Interviewer: This site mixes greasy patches with charged side chains and exposed loop backbone, so a binder must cover hydrocarbon without stranding polar groups. The protein is a DUF1330 domain-containing protein from Pseudomonadota.

The target sequence: MKGYWIVRCHVYDHEEFLKYVEISQSIVEKFGGSFLIRGGKQLEKETTGYERTVVVEFPDFITAKECYESNEYQKALSHINKSANRTVAIVEGLT

The starting nanobody: QVQLQESGGGLVQAGGSLRLSCTASGRTSLIVSIGWFRQAPGKEREFVATVSWNGISTDYADSVKGRFTISRDNAKNTVYLQMNSLKPEDTAVYYCAASVNLDLTDEKYADYWGQGTQVTVSS

In silico complex, binder last:
């Protein structure tokens, strides 16, 4: 079963957020993650205010969890704490 | 971590055409969308056109729709702005910009900028 990060994000400090993006991409790729959705055009229908959506696919749920909990990723979150409000779920896929 | 270099600006008569190029280098795998903004003397910088890094999704400012075409070439690291039916109002410095976000119609999402290239349209 694939594992997924499902992220909705509101960015209020774009310069600081860029630091997170530059660091986190390599971390995600190291754990075998693949960006399926990354800030593409969206129409918010309900519970609005989260202009950026990201979906990352991992080989399995455990790998998705391990990437998020890794020391490298947790350190990168310091830039998120200064730049964005997010909802983040780690989810198992049907396949 | 991404560098952008514009070229192709110049002087052209109204009704003419010009093709701008923007070449990206460095960590180009960070780029999700790339496009063009322009700034006329005494005016705010405004959105012109954007394309997703895979070349599929495009968007244009209303003022240039039907006259300008944004595209990527075979190399995927160069983007072009074909400007046809040019008007004096198109006179501006044109800036290439890249985003780690596909919503590049707002300059606050432009994460990397080129130095700009002048386009002058004479009557």
């Amino acid at each position: 079963m694939k594992g997924y990060w499902i992220v909705r994000c509101h960015v209020y400090d774009h310069e600081e957020f860029l630091k997170y993006v530059e660091i986190s991409q390599s971390i995600v790729e190291k754990f075998g993650g693949s960006f399926l959705i990354r800030g593409g055009k969206q129409l918010e229908k309900e519970t609005t205010g989260y202009e950026r959506t990201v979906v990352v696919e991992f080989p399995d749920f455990i790998t998705a969890k391990e990437c998020y909990e890794s020391n490298e990723y947790q350190k990168a979150l310091s830039h998120i704490n200064k730049s964005a409000n997010r909802t983040v779920a780690i989810v198992e896929g049907l396949t | 971590q991404v560098q952008l270099q514009e070229s192709g600006g110049g002087l052209v008569q109204a009704g003419g055409s010009l093709r701008l190029s923007c070449t990206a280098s460095g960590r180009t795998s960070l780029i999700v969308s790339i496009g063009w903004f322009r700034q006329a003397p005494g005016k705010e910088r405004e959105f012109v056109a954007t394309v997703s890094w895979n070349g599929i999704s495009t968007d244009y400012a209303d003022s240039v729709k039907g006259r300008f075409t944004i595209s990527r070439d075979n190399a995927k690291n160069t983007v072009y702005l074909q400007m046809n039916s040019l008007k004096p109002e198109d006179t501006a410095v044109y800036y290439c910009a890249a985003s780690v976000n596909l919503d590049l119609t707002d300059e606050k999402y432009a994460d990397y900028w080129g130095q700009g290239t002048q386009v002058t349209v004479s009557s």

What are the answers based on?

Designer: Each effect is judged from a predicted interface, so structures and outcomes alike are computed, not measured. Numbering runs sequentially along each chain, without an antibody scheme, and replacements are always in the nanobody.

Interviewer: In CDR1, Leu30 lies against the target's helical Glu22 and Gln25. Evaluate L30A: better binder, worse, or equivalent?

Designer: A worse binder, by prediction. No reliable pose emerges, and alanine probably leaves too little side chain to cover that helix.

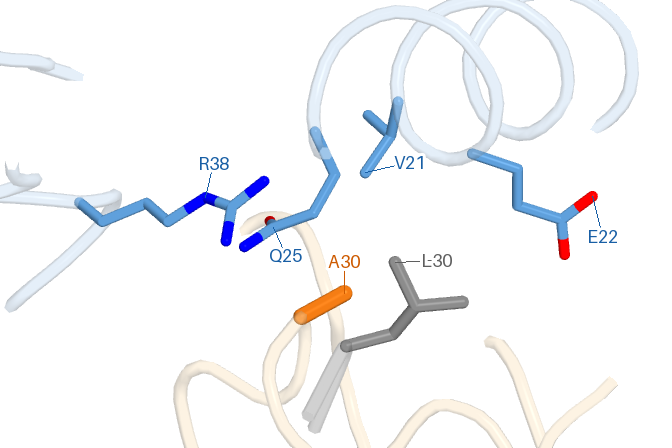
L30A near target Val21, Glu22, Gln25 and Arg38, with the old side chain gray, the new one orange and target residues blue. Dashes in these pictures mark polar contacts in a single prediction; the text goes by what most predictions agree on, which may be fewer bonds.

Interviewer: Asn101 in CDR3 grazes target Gly39 and Arg52. Tell me if N101D compromises binding.

Designer: No, predicted binding is about the same, so it isn't kept. Aspartate hydrogen-bonds to target His14, contacts Phe17 and Arg52, and bonds to Arg52 through backbone. The binder's Arg27 loses its bond to target Ser26, perhaps offsetting those gains.

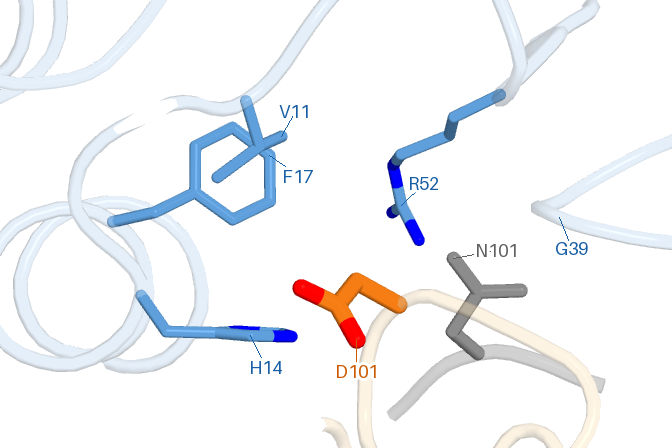
N101D with target His14, Phe17, Gly39 and Arg52.

Interviewer: Tyr112 in CDR3 rests on target Leu18 and hydrogen-bonds to Glu22. How would you describe the impact of Y112K?

Designer: Negative, most likely, and the model finds no convincing pose. Lysine could pair with glutamate, but presumably cannot replace a broad ring over leucine.

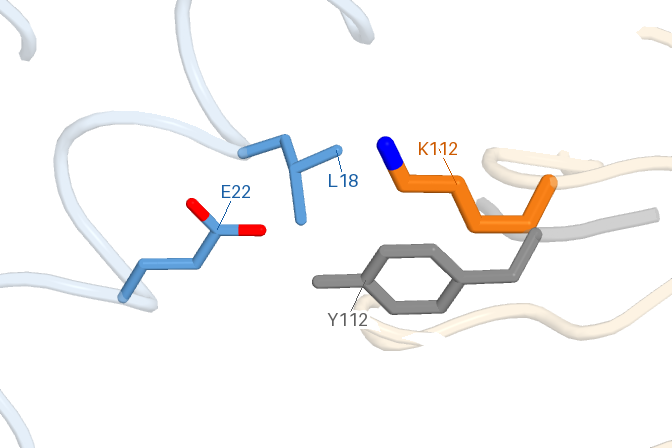
Y112K with target Leu18 and Glu22.

Interviewer: Val32 in CDR1 touches Arg38 on a target strand. Is V32L better, worse, or equivalent?

Designer: Better in the prediction, making it the best design so far. Leucine still touches Arg38, while the binder's Leu102 and Asp103 gain backbone-to-backbone bonds with target Arg38 and Gly39. Its longer reach may reseat the loops favorably, although Arg27 and Ser29 lose bonds to the target helix.

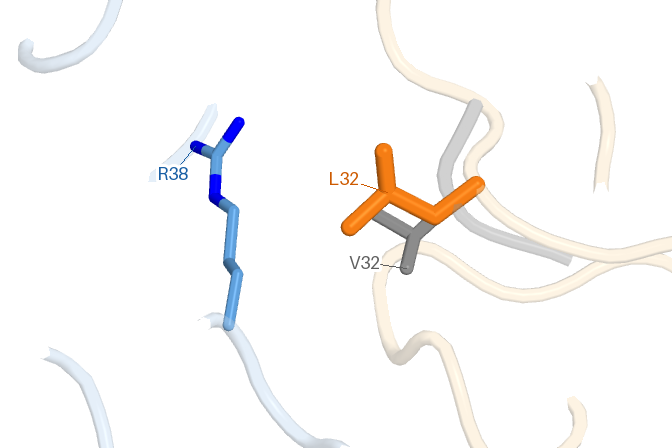
V32L with target Arg38.

Interviewer: In CDR3, Lys108 brushes target His14, and Asp111 sits on Leu18. Does K108H+D111S compromise binding?

Designer: It is predicted to strengthen it, and both replacements carry forward. Their contacts stay similar, but the binder's Ser29 and Leu30 engage target Gln25, and Tyr112 gains a bond to Glu22. Removing a negative charge beside leucine may help, though neither replacement can be credited alone.

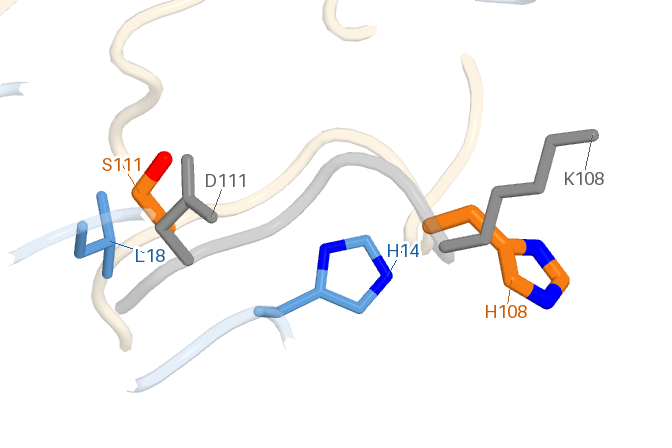
K108H+D111S with target His14 and Leu18.

Interviewer: Ser29 in CDR1 now has a backbone hydrogen bond with target Gln25. What is the impact of S29H?

Designer: Probably negative. Histidine only skims Gln25, and the binder's Arg27 and Tyr112 lose their bonds to target Glu22. The bulkier ring may disturb how CDR1 meets the helix.

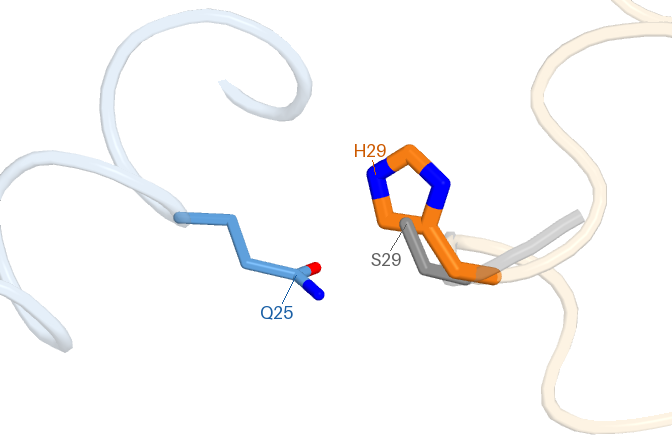
S29H with target Gln25.

Interviewer: Arg27 in CDR1 contacts target Glu22 and bonds to its backbone. How do you evaluate R27Y?

Designer: Equivalent, as modelled, so arginine stays. Tyrosine keeps the contact without the bond, suggesting that neither that bond nor the positive charge is essential.

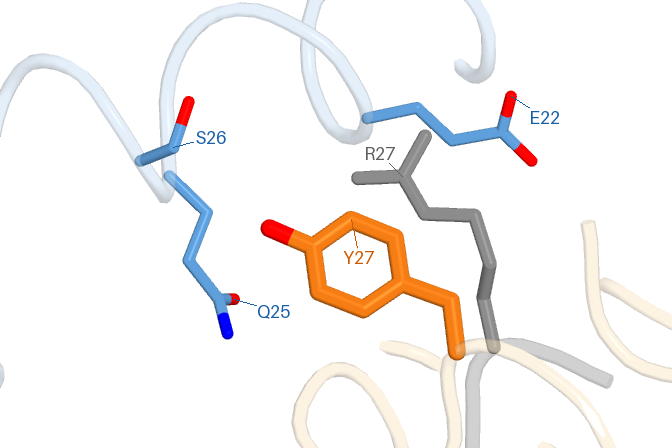
R27Y with target Glu22, Gln25 and Ser26.

Interviewer: Asn101 now lies against target Gly39 and hydrogen-bonds to Arg52. Tell me if N101M compromises binding.

Designer: Yes, predicted binding suffers badly. Methionine touches target His14 and Arg52 without that bond, and CDR1 loses several contacts. The arginine seems to prefer an oxygen-bearing partner.

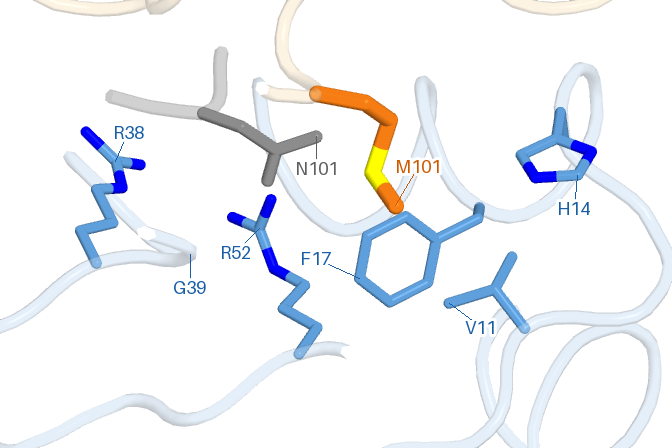
N101M with target His14, Arg38, Gly39 and Arg52.

Interviewer: Leu30 covers target Glu22 and Gln25, while Tyr112 meets Leu18 and Glu22. How would you describe L30I+Y112S?

Designer: Strongly negative, most likely, with no dependable pose. Isoleucine branches closer to the backbone and serine removes the ring; either or both could be responsible.

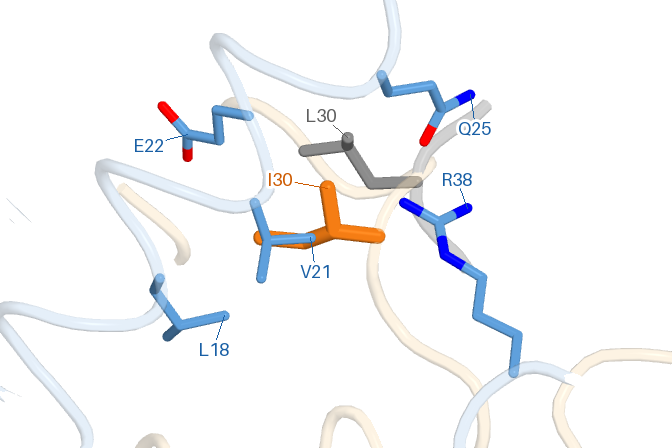
L30I, from the paired replacement, with target Leu18, Val21, Glu22 and Gln25.

Interviewer: Evaluate Y112T alone, at that same contact with target Leu18 and Glu22.

Designer: A far worse binder, by prediction. Threonine makes no lasting contact, the pose shifts, and CDR1 loses contacts with target Glu22 and Gln25. A hydroxyl apparently needs tyrosine's reach and ring to be useful here.

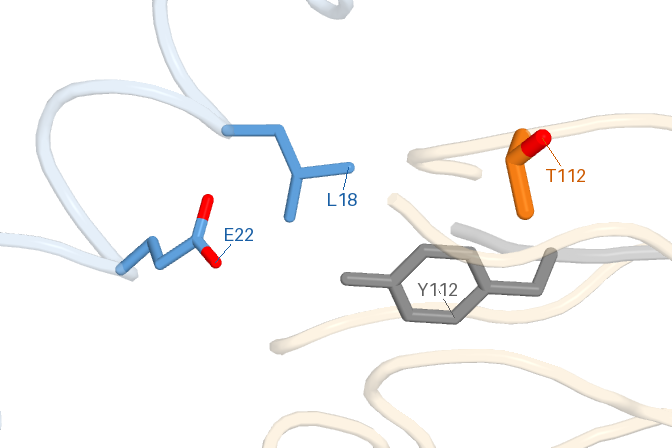
Y112T with target Leu18 and Glu22.

Interviewer: Ser111 rests against target Leu18. Does S111R compromise binding?

Designer: Yes, severely, in the model. Arginine keeps that contact and forms a salt bridge with target Glu22, but the binder's Arg27 and Val100 lose bonds to Glu22 and Arg52. Its bulk may unsettle the interface more than the charge pair repays.

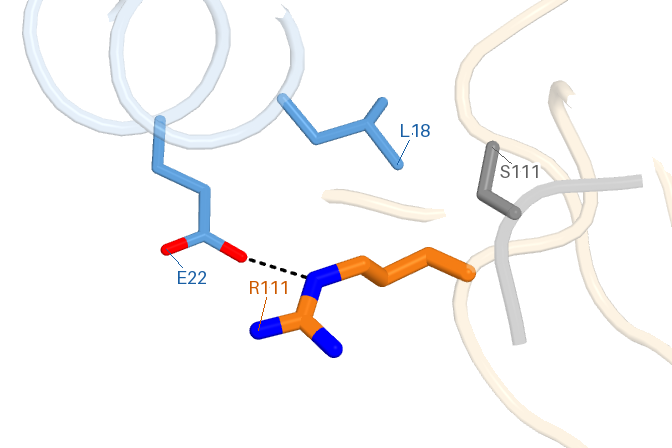
S111R with target Leu18 and Glu22.

Interviewer: Ser33 in CDR1 has no persistent target contact. What impact does S33A have?

Designer: A large negative one is predicted, with no trustworthy pose. Interface contacts don't explain it; the hydroxyl might support the nanobody's own loop shape.

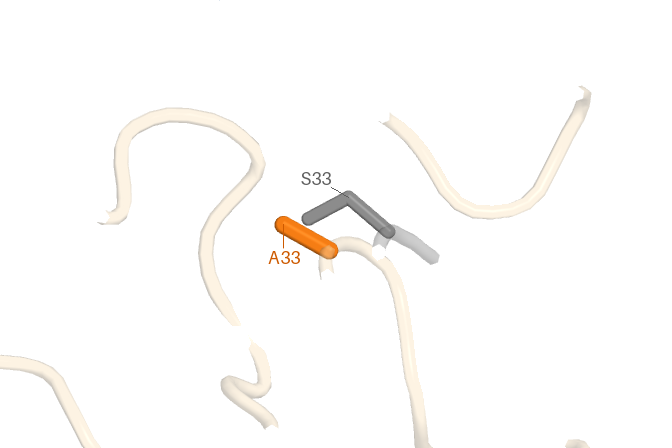
S33A, with no target residue close enough to draw.

Interviewer: Leu102 in CDR3 bonds backbone to backbone with target Arg38 and Gly39, and touches Gly40. Is L102Y better, worse, or equivalent?

Designer: Worse, as computed. Tyrosine touches target Gly40 and Lys41 and keeps the Gly39 bond, but the Arg38 bond goes, as does the binder's Leu32 contact there. The ring may pull the backbones out of alignment.

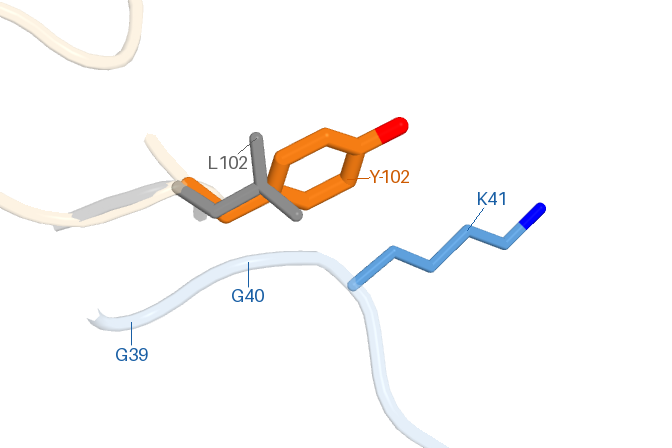
L102Y with target Gly39, Gly40 and Lys41, the old binder overlaid on the new pose.

Interviewer: Tyr109 in CDR3 initially touched target His14 but now has no stable contact. Tell me if Y109Q compromises binding.

Designer: It doesn't; predicted binding improves, giving the best design so far. Glutamine makes no stable contact either, and the binder's Val100 loses its backbone bond to target Arg52, so the contacts leave this gain unexplained.

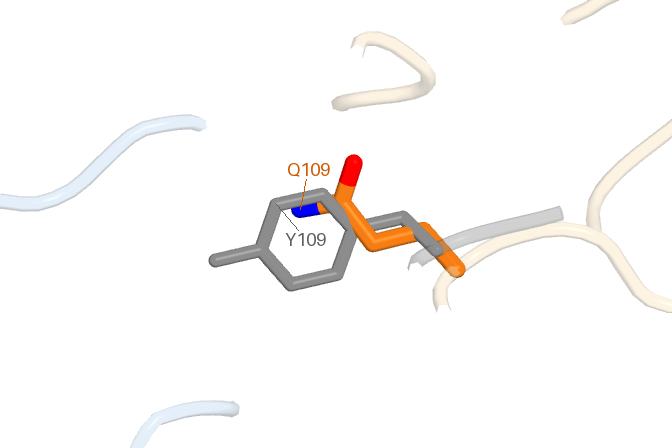
Y109Q, with no target residue near enough to show.

Interviewer: His108 only grazes the target's His14. How would you describe the impact of H108L?

Designer: Negligible, most likely, so histidine stays. Leucine leans on His14 and adds a backbone bond to it, suggesting that closer contact here adds little by itself.

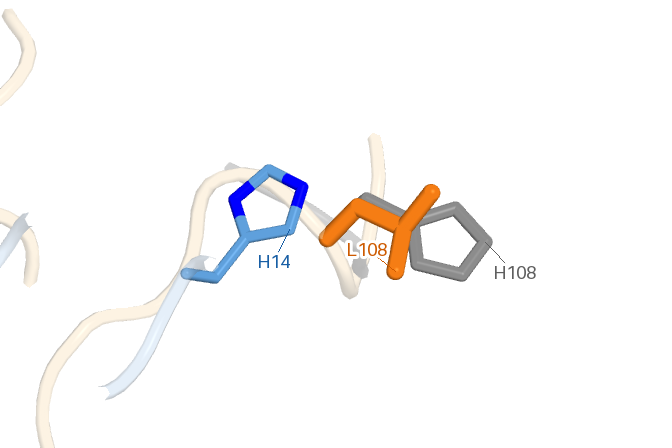
H108L with target His14.

Interviewer: Leu30 still covers target Glu22 and Gln25. Evaluate L30P.

Designer: A much worse binder is expected. Proline just brushes target Val21, Glu22 and Gln25, while the binder's Arg27, Ser29 and Tyr112 lose bonds to that helix. Like alanine, it probably lacks leucine's reach, and it also constrains the backbone.

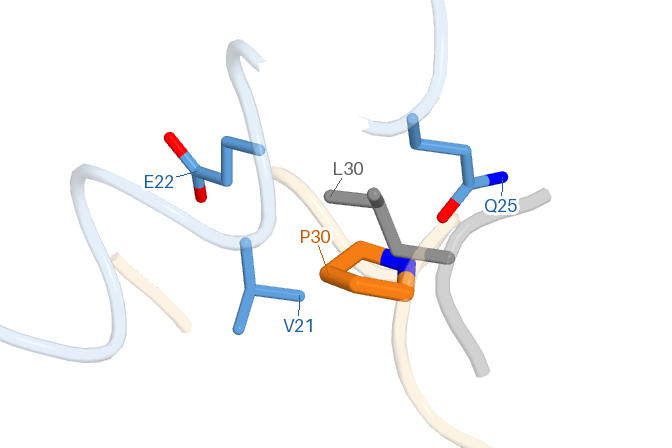
L30P with target Val21, Glu22 and Gln25.

Interviewer: Asn101 still touches target Gly39 and bonds to Arg52. Does N101D compromise binding in this background?

Designer: It strengthens predicted binding and is kept. Aspartate contacts both residues and forms a salt bridge with Arg52, while the binder's Leu30 and Val100 gain backbone bonds to target Arg38. This replacement was neutral earlier; the intervening changes may have positioned it for charge pairing.

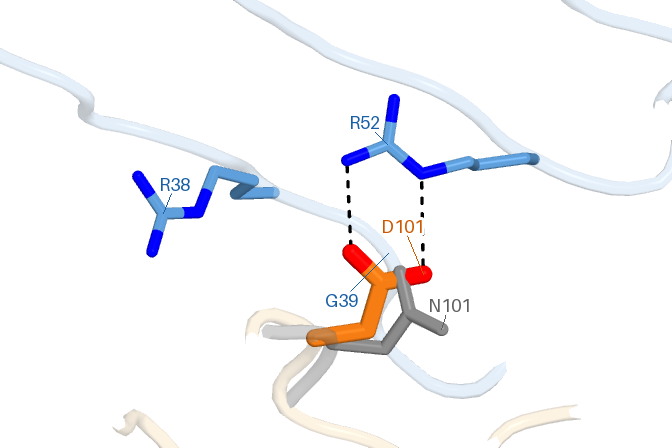
N101D with target Arg38, Gly39 and Arg52.

Interviewer: Which design is best overall?

Designer: V32L+N101D+K108H+Y109Q+D111S, predicted to bind far better than the start, with a confidently modelled interface.

Its sequence: QVQLQESGGGLVQAGGSLRLSCTASGRTSLILSIGWFRQAPGKEREFVATVSWNGISTDYADSVKGRFTISRDNAKNTVYLQMNSLKPEDTAVYYCAASVDLDLTDEHQASYWGQGTQVTVSS

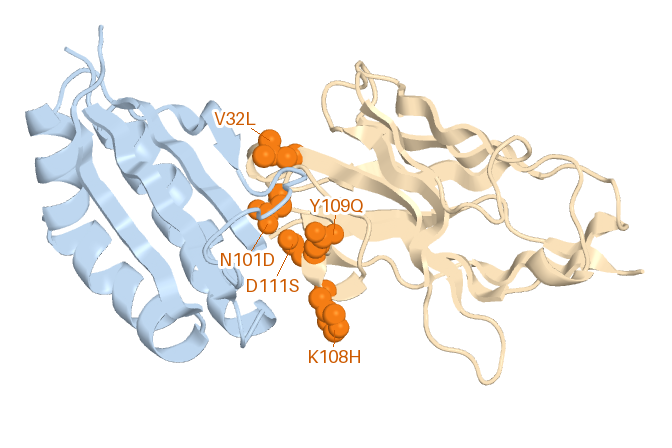
The final complex, target pale blue and binder pale orange, with side chains that differ from the start as orange spheres.

Interviewer: What does this target want from a binder?

Designer: Along the target's helix, the predictions favor leucine at binder position 30 against Glu22 and Gln25, and tyrosine at 112 spanning Leu18 and Glu22. Val100, never varied, covers target Leu18 and Val21.

Beside the target's strands and loop, they favor Leu32 against Arg38, the backbones of Leu102 and Asp103 paired with Arg38 and Gly39, and Asp101 facing Arg52 once the other replacements are present. Binder positions 27 and 108 tolerate the alternatives tried, while Ser33 and Gln109 are preferred for reasons the contacts don't reveal.

They disfavor shortening Leu30, removing the Tyr112 ring, putting methionine at 101, or adding bulk at 29, 102 or 111, even when that bulk brings a salt bridge.